Biochemist: How does an antibody grip a mostly helical surface where exposed carboxylates lie beside a patch of aromatic and aliphatic side chains? That is the problem posed by this bacterial NIPSNAP domain-containing protein.

Target: MITYIELWKAKSTWNDLSKEERENYTNGLGPAIQKLLDNGVQIISWGANDTATVKKVGYDYFAVWSFPSEDAAREFEKMVESVGWHNYFDQVNASGMTTSPQEVIGQMIQAEALAV

Starting Fv: VH: EVQLQESGPSLVKPSQTLSLTCSVTGDSITKDRWSWIRKFPGNKLEYMGYIGKSGSTYYHPSLKSRISITRDTSKNQYYLQLNSVTTEDTATYYCARHPFDYWGQGTSVTVSS VL: DIVLTQSPATLSVTPGDSVSLSCRASQSVINQLHWYQQKSHESPRLLIKYASKLESGIPSRFSGSGSGTDFTLSINSVETEDFGMYFCQQSLQPHLTFGGGTKLEIK

Backbone model:
């Protein structure tokens, strides 16, 4: 299982669209999202980043996904590119194998560099 | 009712800058995004770029080294500048409001020695 | 760039005929495909947005269909005022592109 975190912020290209244009774009994404869910991808959570958050990131929204495999994550990234998402949003991602707090803390204690 | 009207020279010499004005009435140019589009001989349409609600711009990548779109909100006008023109820039130039529901009448520009 | 290929290049018909115009995209544009009419010495006129949404003030004899890469503009019972050029345009990318056009002319 892969945990996948997206953080995004609208570009001027998105902000310059009308409400109708934004609605029509997002409605067009539905079939692609449904295909992901049918293939075992899970939505964990989506939200708007709170402006009051201490040490907040410079992005406006977050999504957390669970992927059944690395291949599913790579197909997700291809889909995101193919629907033109990055023309409208600046985005950073974080992802990796879902483990446990104990395993993560153990790695931190060992002070080993993780591969990027 | 929203109306757009292009104005500018009909003849420009190669290597010079083409400058056009779009005058808008019936709406504020700060409420929408506003584009320049051109039609070449042979009926090919080319999108050139826009100026958005906040004054941000977007340019077609093939033109971005030569194009500038600006506005004057007090005159309710926006402008096209296209640098270093060649005969290949000969076209009818239109201004239009997104999502292209209103167009100007077009202005014919010839680039010739 | 997303290339839009329109066919046929020219379509000759008699008023009263029903016709279909094709637009094919080089990659999926989802529903982000729009249709315009341009008559001689006039500016383009928006007919259909988002593949199938009829623009206000456009006669109901015009309709659009398709998604992804293949799109169709249909005119049911062509009228004499309908002759002219027809263009498709995609808005998936901010650098918008137009098709090469179909000329609808009287037979």
């Amino acid at each position: 299982m892969i945990t996948y975190i997206e953080l995004w912020k609208a570009k001027s290209t998105w902000n310059d669209l009308s409400k109708e244009e934004r609605e029509n774009y997002t409605n067009g994404l539905g079939p692609a999202i449904q295909k992901l869910l049918d293939n075992g991808v899970q939505i964990i959570s989506w939200g708007a980043n709170d402006t009051a958050t201490v040490k907040k990131v410079g992005y406006d929204y977050f999504a957390v996904w669970s992927f059944p495999s690395e291949d599913a994550a790579r197909e997700f990234e291809k889909m995101v590119e193919s629907v033109g998402w990055h023309n409208y949003f600046d985005q950073v991602n974080a992802s990796g194998m879902t483990t446990s707090p104990q395993e993560v803390i153990g790695q931190m204690i060992q002070a080993e560099a993780l591969a990027v | 009712e929203v109306q757009l009207q292009e104005s500018g020279p009909s003849l420009v010499k190669p290597s010079q800058t083409l400058s056009l004005t779009c005058s808008v009435t019936g709406d504020s140019i700060t409420k929408d995004r506003w584009s320049w589009i051109r039609k070449f001989p042979g009926n090919k349409l080319e999108y050139m770029g826009y100026i958005g609600k906040s004054g941000s711009t977007y340019y077609h990548p093939s033109l971005k080294s030569r194009i500038s779109i600006t506005r004057d909100t007090s005159k309710n006008q926006y402008y096209l500048q296209l640098n270093s023109v060649t005969t290949e820039d000969t076209a009818t130039y239109y201004c239009a409001r997104h999502p292209f529901d209103y167009w100007g009448q077009g202005t014919s520009v010839t680039v010739s020695s | 760039d997303i290339v839009l290929t329109q066919s046929p290049a020219t379509l000759s018909v008699t008023p009263g005929d029903s016709v279909s115009l094709s637009c094919r995209a080089s990659q999926s544009v989802i529903n982000q495909l729009h249709w315009y009419q341009q008559k001689s010495h006039e500016s383009p006129r928006l007919l259909i947005k988002y593949a199938s949404k009829l623009e206000s003030g456009i006669p109901s004899r015009f309709s659009g269909s398709g998604s992804g890469t293949d799109f169709t503009l249909s005119i049911n019972s062509v009228e004499t005022e309908d002759f002219g050029m027809y263009f498709c345009q995609q808005s998936l990318q901010p650098h918008l592109t137009f098709g090469g056009g179909t000329k609808l002319e009287i037979k």

Structural biologist: Carboxylates need polar partners to replace the water they lose, while nonpolar surfaces need close packing. Every structure here is a prediction, and every outcome is computed from its interface, not measured. Numbering runs sequentially along each chain, with H: and L: marking the antibody's heavy and light chains and target residues unprefixed. Each mutant is compared with the template, the best design so far.

Biochemist: Take H:R33Q + H:Y50H + L:Y50K. H:Arg33 forms a salt bridge with Glu21 and lies against Asp16, H:Tyr50 hydrogen-bonds to Asp16, and L:Tyr50 rests on Asn24. What happens?

Structural biologist: This mutant scores far below the template and has no reliably predicted placement. Losing the arginine's charge pairing may contribute, but the three effects cannot be separated.

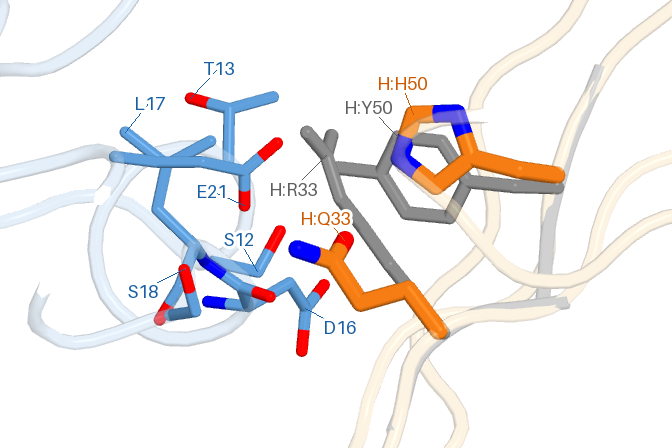
H:R33Q and H:Y50H are overlaid on the template's pose near Thr13, Asp16 and Glu21, with old side chains gray, new ones orange and target residues blue. These views use one predicted model apiece and draw its polar contacts as dashes; the text goes by what most predictions agree on, which may be fewer bonds.

Biochemist: What about L:Y50F + L:L92D? The tyrosine meets Asn24, while L:Leu92 touches Val83 and hydrogen-bonds through its backbone to Tyr88.

Structural biologist: It falls far below, again with an uncertain placement. A carboxylate against nonpolar Val83 is a plausible cost, though the missing tyrosine hydroxyl could also matter.

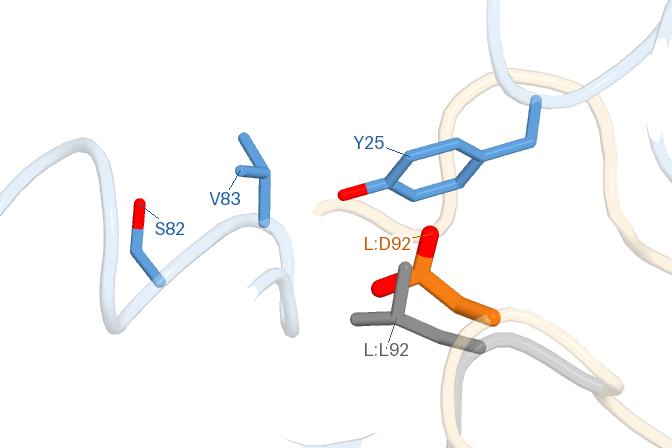
L:L92D is shown with Tyr25, Ser82 and Val83.

Biochemist: And L:P94L, where the proline in CDR-L3 sits against Thr13, Asn87 and Tyr88?

Structural biologist: That scores above the template and replaces it. Leucine keeps those neighbors, and the L:Leu92 backbone gains a hydrogen bond to Asn87, although H:Tyr50 loses its hold on Asp16 and H:Tyr58 leaves Thr13. Without proline's ring constraint, the loop may settle more comfortably against the target.

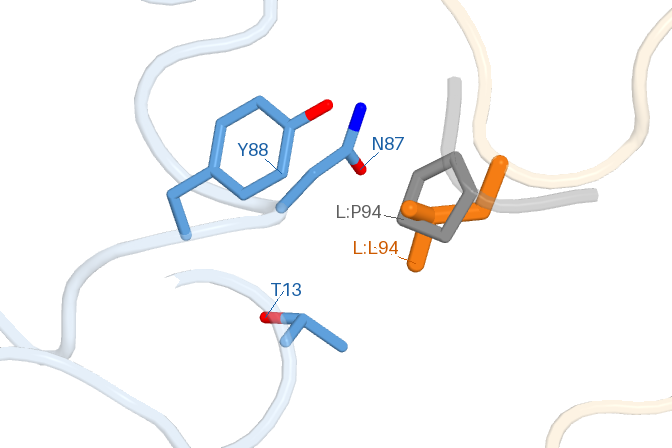
L:P94L is shown with Thr13, Asn87 and Tyr88.

Biochemist: H:Tyr58 now has no lasting target contact. What does H:Y58I do?

Structural biologist: It scores about level with the template and is not kept. Isoleucine only grazes Thr13, apparently too lightly to matter.

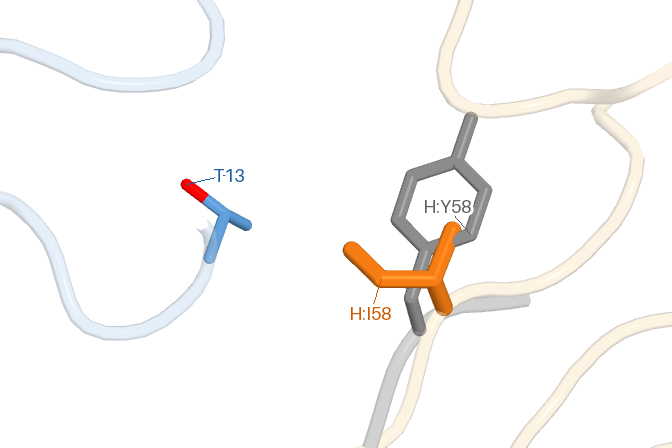
H:Y58I appears beside Thr13.

Biochemist: H:R33Q + L:Q32I changes the arginine at Asp16 and Glu21, plus a glutamine that brushes Asn24 and Tyr25. How does it fare?

Structural biologist: The pair scores below the template. L:Ile32 packs against Tyr25 and H:His98 picks up a hydrogen bond to Glu21, but H:Gln33 hardly reaches Asp16 and the salt bridge disappears. So do hydrogen bonds from H:Ser56 to Asp16 and from L:Asn31 to the Asn24 backbone. The new contacts seem not to repay those losses.

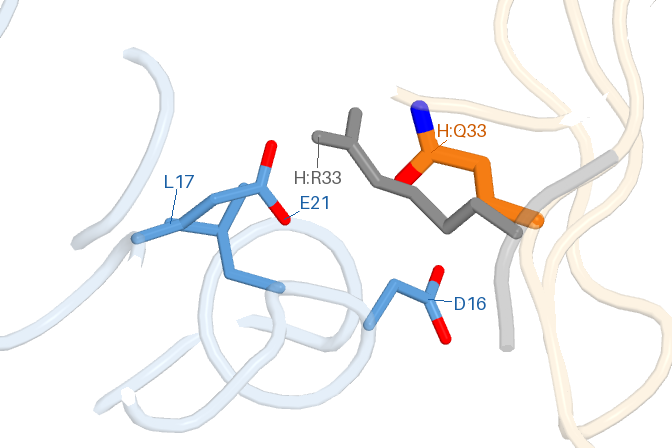
H:R33Q is shown with Asp16, Leu17 and Glu21.

Biochemist: In H:H98Q + L:Y50I, the histidine skims Glu21 and the tyrosine covers Asn24. What is the result?

Structural biologist: A score below the template. H:Gln98 makes no stable contact. L:Ile50 still meets Asn24, but L:Asn31 and L:Lys53 lose their hydrogen bonds to it, the lysine pairing with Glu20 instead. Tyrosine may help organize this polar cluster, though its effect is not isolated here.

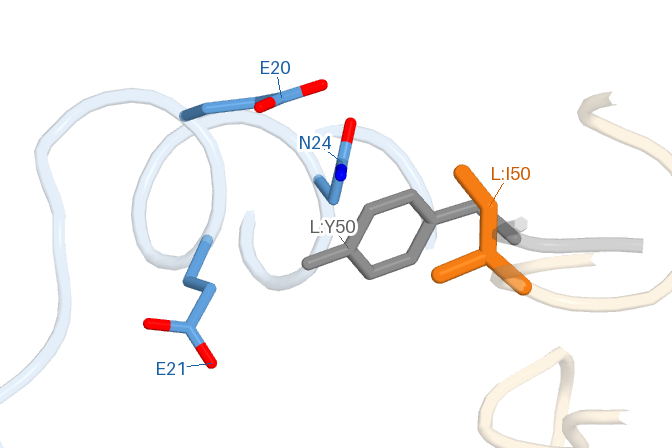
L:Y50I is shown with Glu20, Glu21 and Asn24.

Biochemist: What about H:K31S, at a CDR-H1 lysine with no regular partner on the target?

Structural biologist: The score is essentially unchanged, and the template stays. Serine finds no partner either, so this charge appears dispensable.

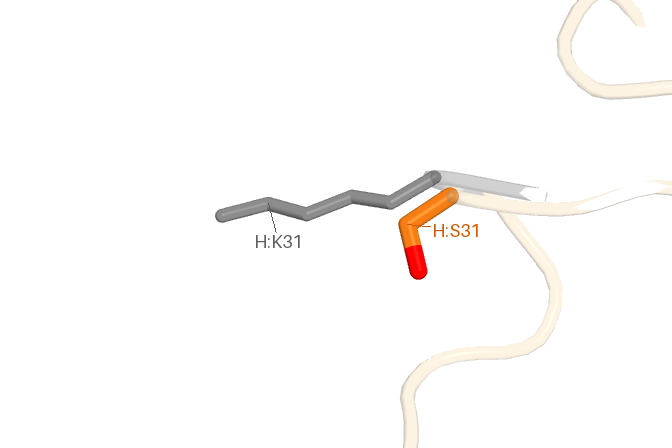
H:K31S is shown with no target residue close enough to draw.

Biochemist: Consider H:S54I + H:P99T + L:S28D. The original residues lightly touch Asp16, Glu21 and Ser82, respectively.

Structural biologist: Together they score far below the template. H:Thr99 presses against Glu21 while the other two remain marginal. Elsewhere, L:Ile30 loses its packing with Tyr25, and L:Leu92 its bond to Asn87. Altered loop shapes are possible, but the contacts do not clearly explain so large a drop.

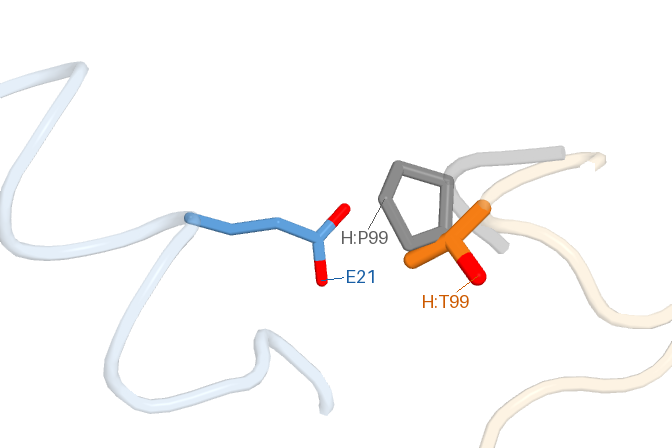
H:P99T appears beside Glu21.

Biochemist: And H:R33H alone, replacing the arginine that lies along Asp16 and pairs with Glu21?

Structural biologist: It lands far below the template. Histidine hydrogen-bonds to the Asp16 backbone and touches Leu17, but makes no salt bridge. It is shorter than arginine and mostly neutral, as is glutamine, which suggests that this position needs both reach and positive charge.

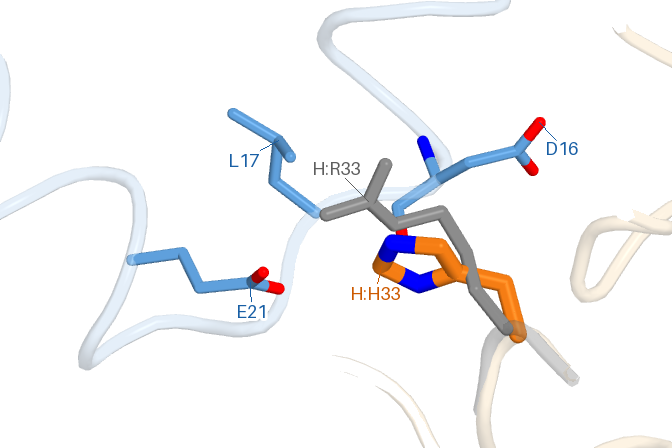
H:R33H is shown with Asp16, Leu17 and Glu21.

Biochemist: How does H:Y50H + L:Y50I compare? The heavy-chain tyrosine now only brushes Thr13 and Asp16, while the light-chain one rests on Asn24.

Structural biologist: This mutant also scores far below. H:His50 has no persistent contact, and L:Ile50 stays on Asn24. H:Ser56 loses its bond to Asp16, although H:Lys53 gains one to that residue's backbone. Smaller side chains may support the interface less well, but either substitution could be responsible.

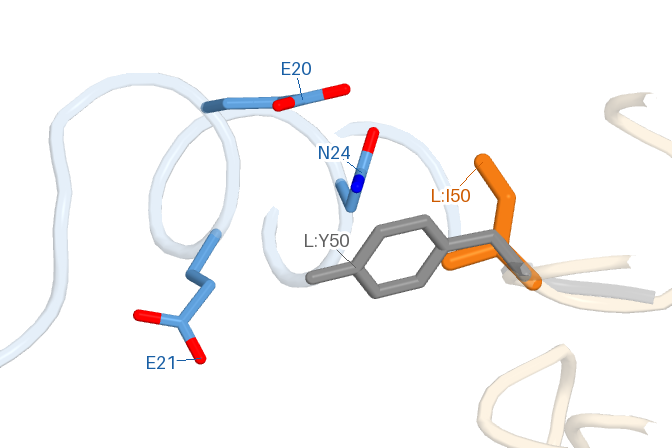
L:Y50I appears among Glu20, Glu21 and Asn24.

Biochemist: Take H:Y50Q + L:I30W + L:L92D. Besides that same heavy-chain tyrosine, it changes L:Ile30, against Tyr25, Gly28 and Val83, and L:Leu92, against Val83 and bonded to Asn87.

Structural biologist: The score drops far below the template's, and no trustworthy arrangement emerges. Tryptophan may crowd the nonpolar patch, and aspartate would be costly to bury there. Both mutants carrying L:Asp92 behave this way, though neither isolates it.

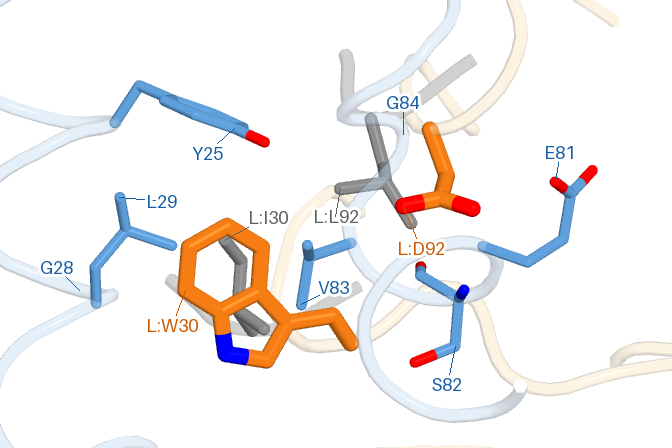
L:I30W and L:L92D are shown with target residues including Tyr25, Gly28 and Val83.

Biochemist: What does L:Y50W do by itself, at the tyrosine over Asn24?

Structural biologist: It scores below the template. Tryptophan spreads across Glu20, Glu21 and Asn24, but L:Lys53 loses its bond to Asn24, L:Asn31 switches from that residue's backbone to its side chain, and L:Ile30 leaves Tyr25. The larger ring seems to gain contact at its neighbors' expense.

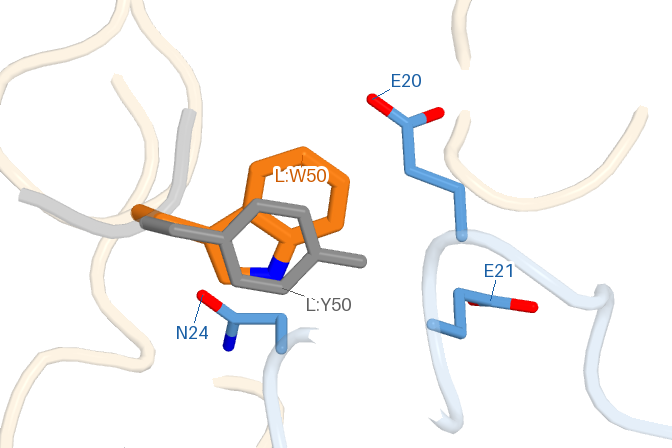
L:Y50W is shown with Glu20, Glu21 and Asn24.

Biochemist: And L:L92K, at the leucine that touches Val83 and bonds through its backbone to Asn87?

Structural biologist: Lysine scores below leucine. It still meets Val83 and hydrogen-bonds to the Ser82 backbone, but the Asn87 bond goes, and the contacts at Asn24 and Tyr25 shift as they do with L:Y50W. Taken with the aspartate mutants, this suggests that neither charge suits the position.

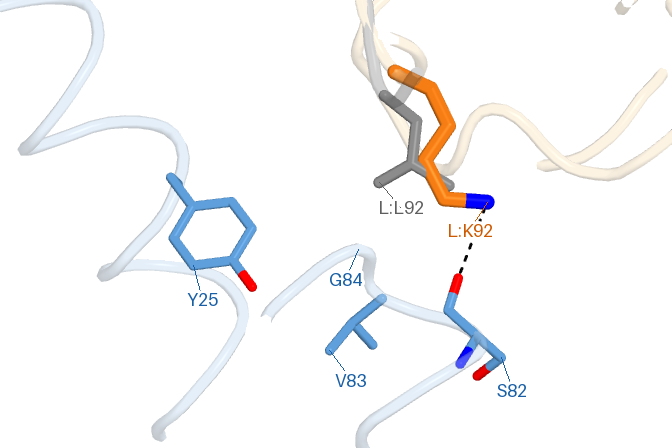
L:L92K is shown with Tyr25, Ser82, Val83 and Gly84.

Biochemist: In H:Y58I + L:L96S, neither original residue consistently touches the target. How does it fare?

Structural biologist: It scores above the template, and both substitutions are carried forward. H:Ile58 grazes Thr13, and L:Ser96 has no steady partner. Since H:Y58I alone is neutral, L:L96S appears to matter, by itself or in combination. It might adjust CDR-L3 or the pairing of the chains, but target contacts do not explain the gain.

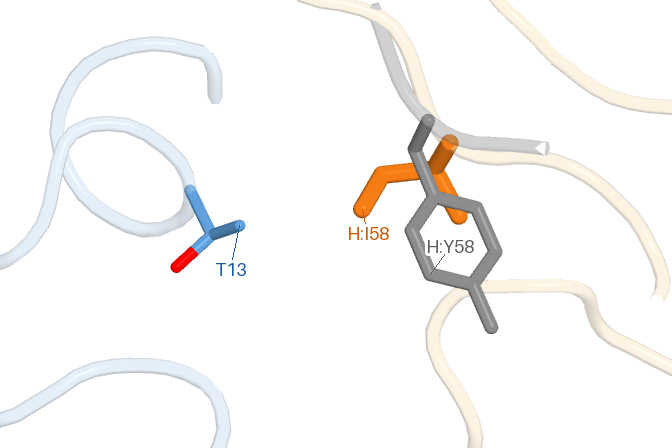
H:Y58I is shown with Thr13.

Biochemist: What about H:I58P + L:N31H + L:Y50F? The isoleucine skims Thr13, the asparagine bonds to the Asn24 backbone and touches Gly28, and the tyrosine lies on Asn24.

Structural biologist: That combination scores far below the new template. H:Pro58 loses Thr13, and L:His31 scarcely reaches Asn24, although L:Phe50 contacts Glu20, Glu21 and Asn24. The L:Ile30 packing with Tyr25 and the L:Leu92 bond to Asn87 also vanish. Losing the asparagine's hydrogen bond may hurt, as may proline's backbone restriction.

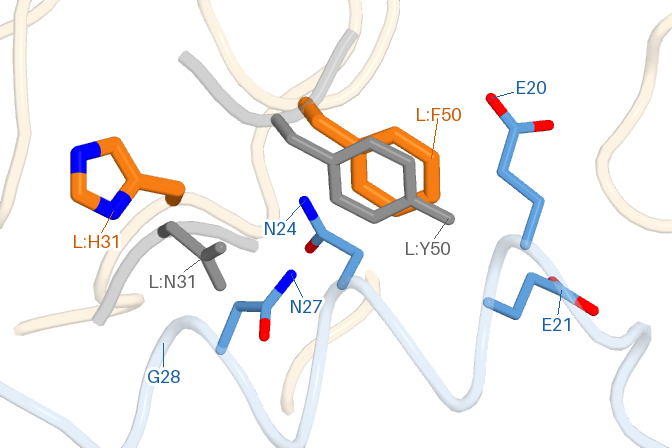
L:Y50F and L:N31H are shown with Glu20, Glu21, Asn24, Asn27 and Gly28.

Biochemist: H:D32H + H:F100L + L:L33F changes three residues without stable target contacts. What happens?

Structural biologist: The mutant scores above the template and takes its place. The new residues make no stable contacts either, but H:Ser54 gains a hydrogen bond to Asp16, and L:Gln32 now packs against Tyr25. Repacking within the antibody may position the loops better, and removing a negative charge may suit this acidic site. No single substitution can be credited.

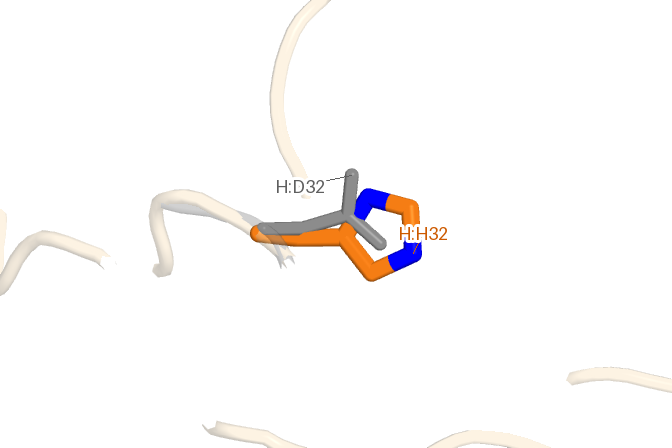
H:D32H is shown with no target residue near enough to draw.

Biochemist: Which design comes out best overall?

Structural biologist: The one carrying H:D32H + H:Y58I + H:F100L + L:L33F + L:P94L + L:L96S. It scores far above the start, with a confidently predicted interface in which H:Ile58 now packs against Thr13.

Final Fv: VH: EVQLQESGPSLVKPSQTLSLTCSVTGDSITKHRWSWIRKFPGNKLEYMGYIGKSGSTIYHPSLKSRISITRDTSKNQYYLQLNSVTTEDTATYYCARHPLDYWGQGTSVTVSS VL: DIVLTQSPATLSVTPGDSVSLSCRASQSVINQFHWYQQKSHESPRLLIKYASKLESGIPSRFSGSGSGTDFTLSINSVETEDFGMYFCQQSLQLHSTFGGGTKLEIK

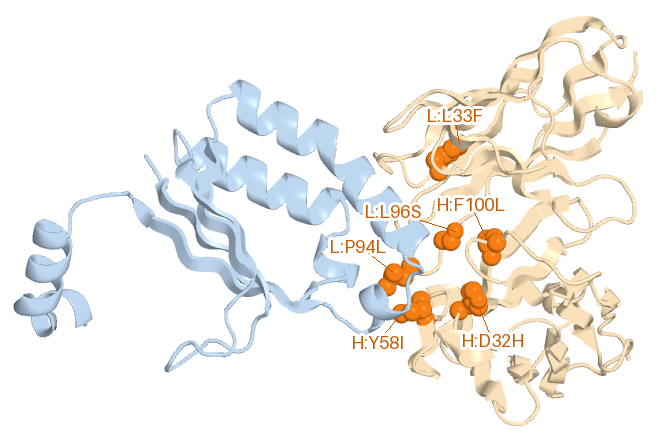
The whole final complex shows the target in pale blue and the antibody in pale orange, with side chains that differ from the start as orange spheres.

Biochemist: So what does this target want from a binder?

Structural biologist: At the acidic patch, the predictions favor long, positive side chains, most clearly H:Arg33 reaching Glu21. L:Lys49 pairs with Glu20, though no mutant tests it, and H:Lys53 and H:Ser54 supply hydrogen bonds to Asp16. Around Asn24, they favor L:Tyr50 flanked by the hydrogen-bond donors L:Asn31 and L:Lys53. The nonpolar surfaces suit aliphatic side chains: L:Ile30 on Tyr25 and Val83, L:Leu92 on Val83, and L:Leu94 against Thr13, Asn87 and Tyr88.

They disfavor a shorter, neutral replacement for H:Arg33, a charge in place of L:Leu92, and a bulkier ring in place of L:Tyr50. Extra contact at one position is no gain if it unsettles the neighbors, while substitutions behind the contact surface can improve predicted binding when they leave these interactions intact.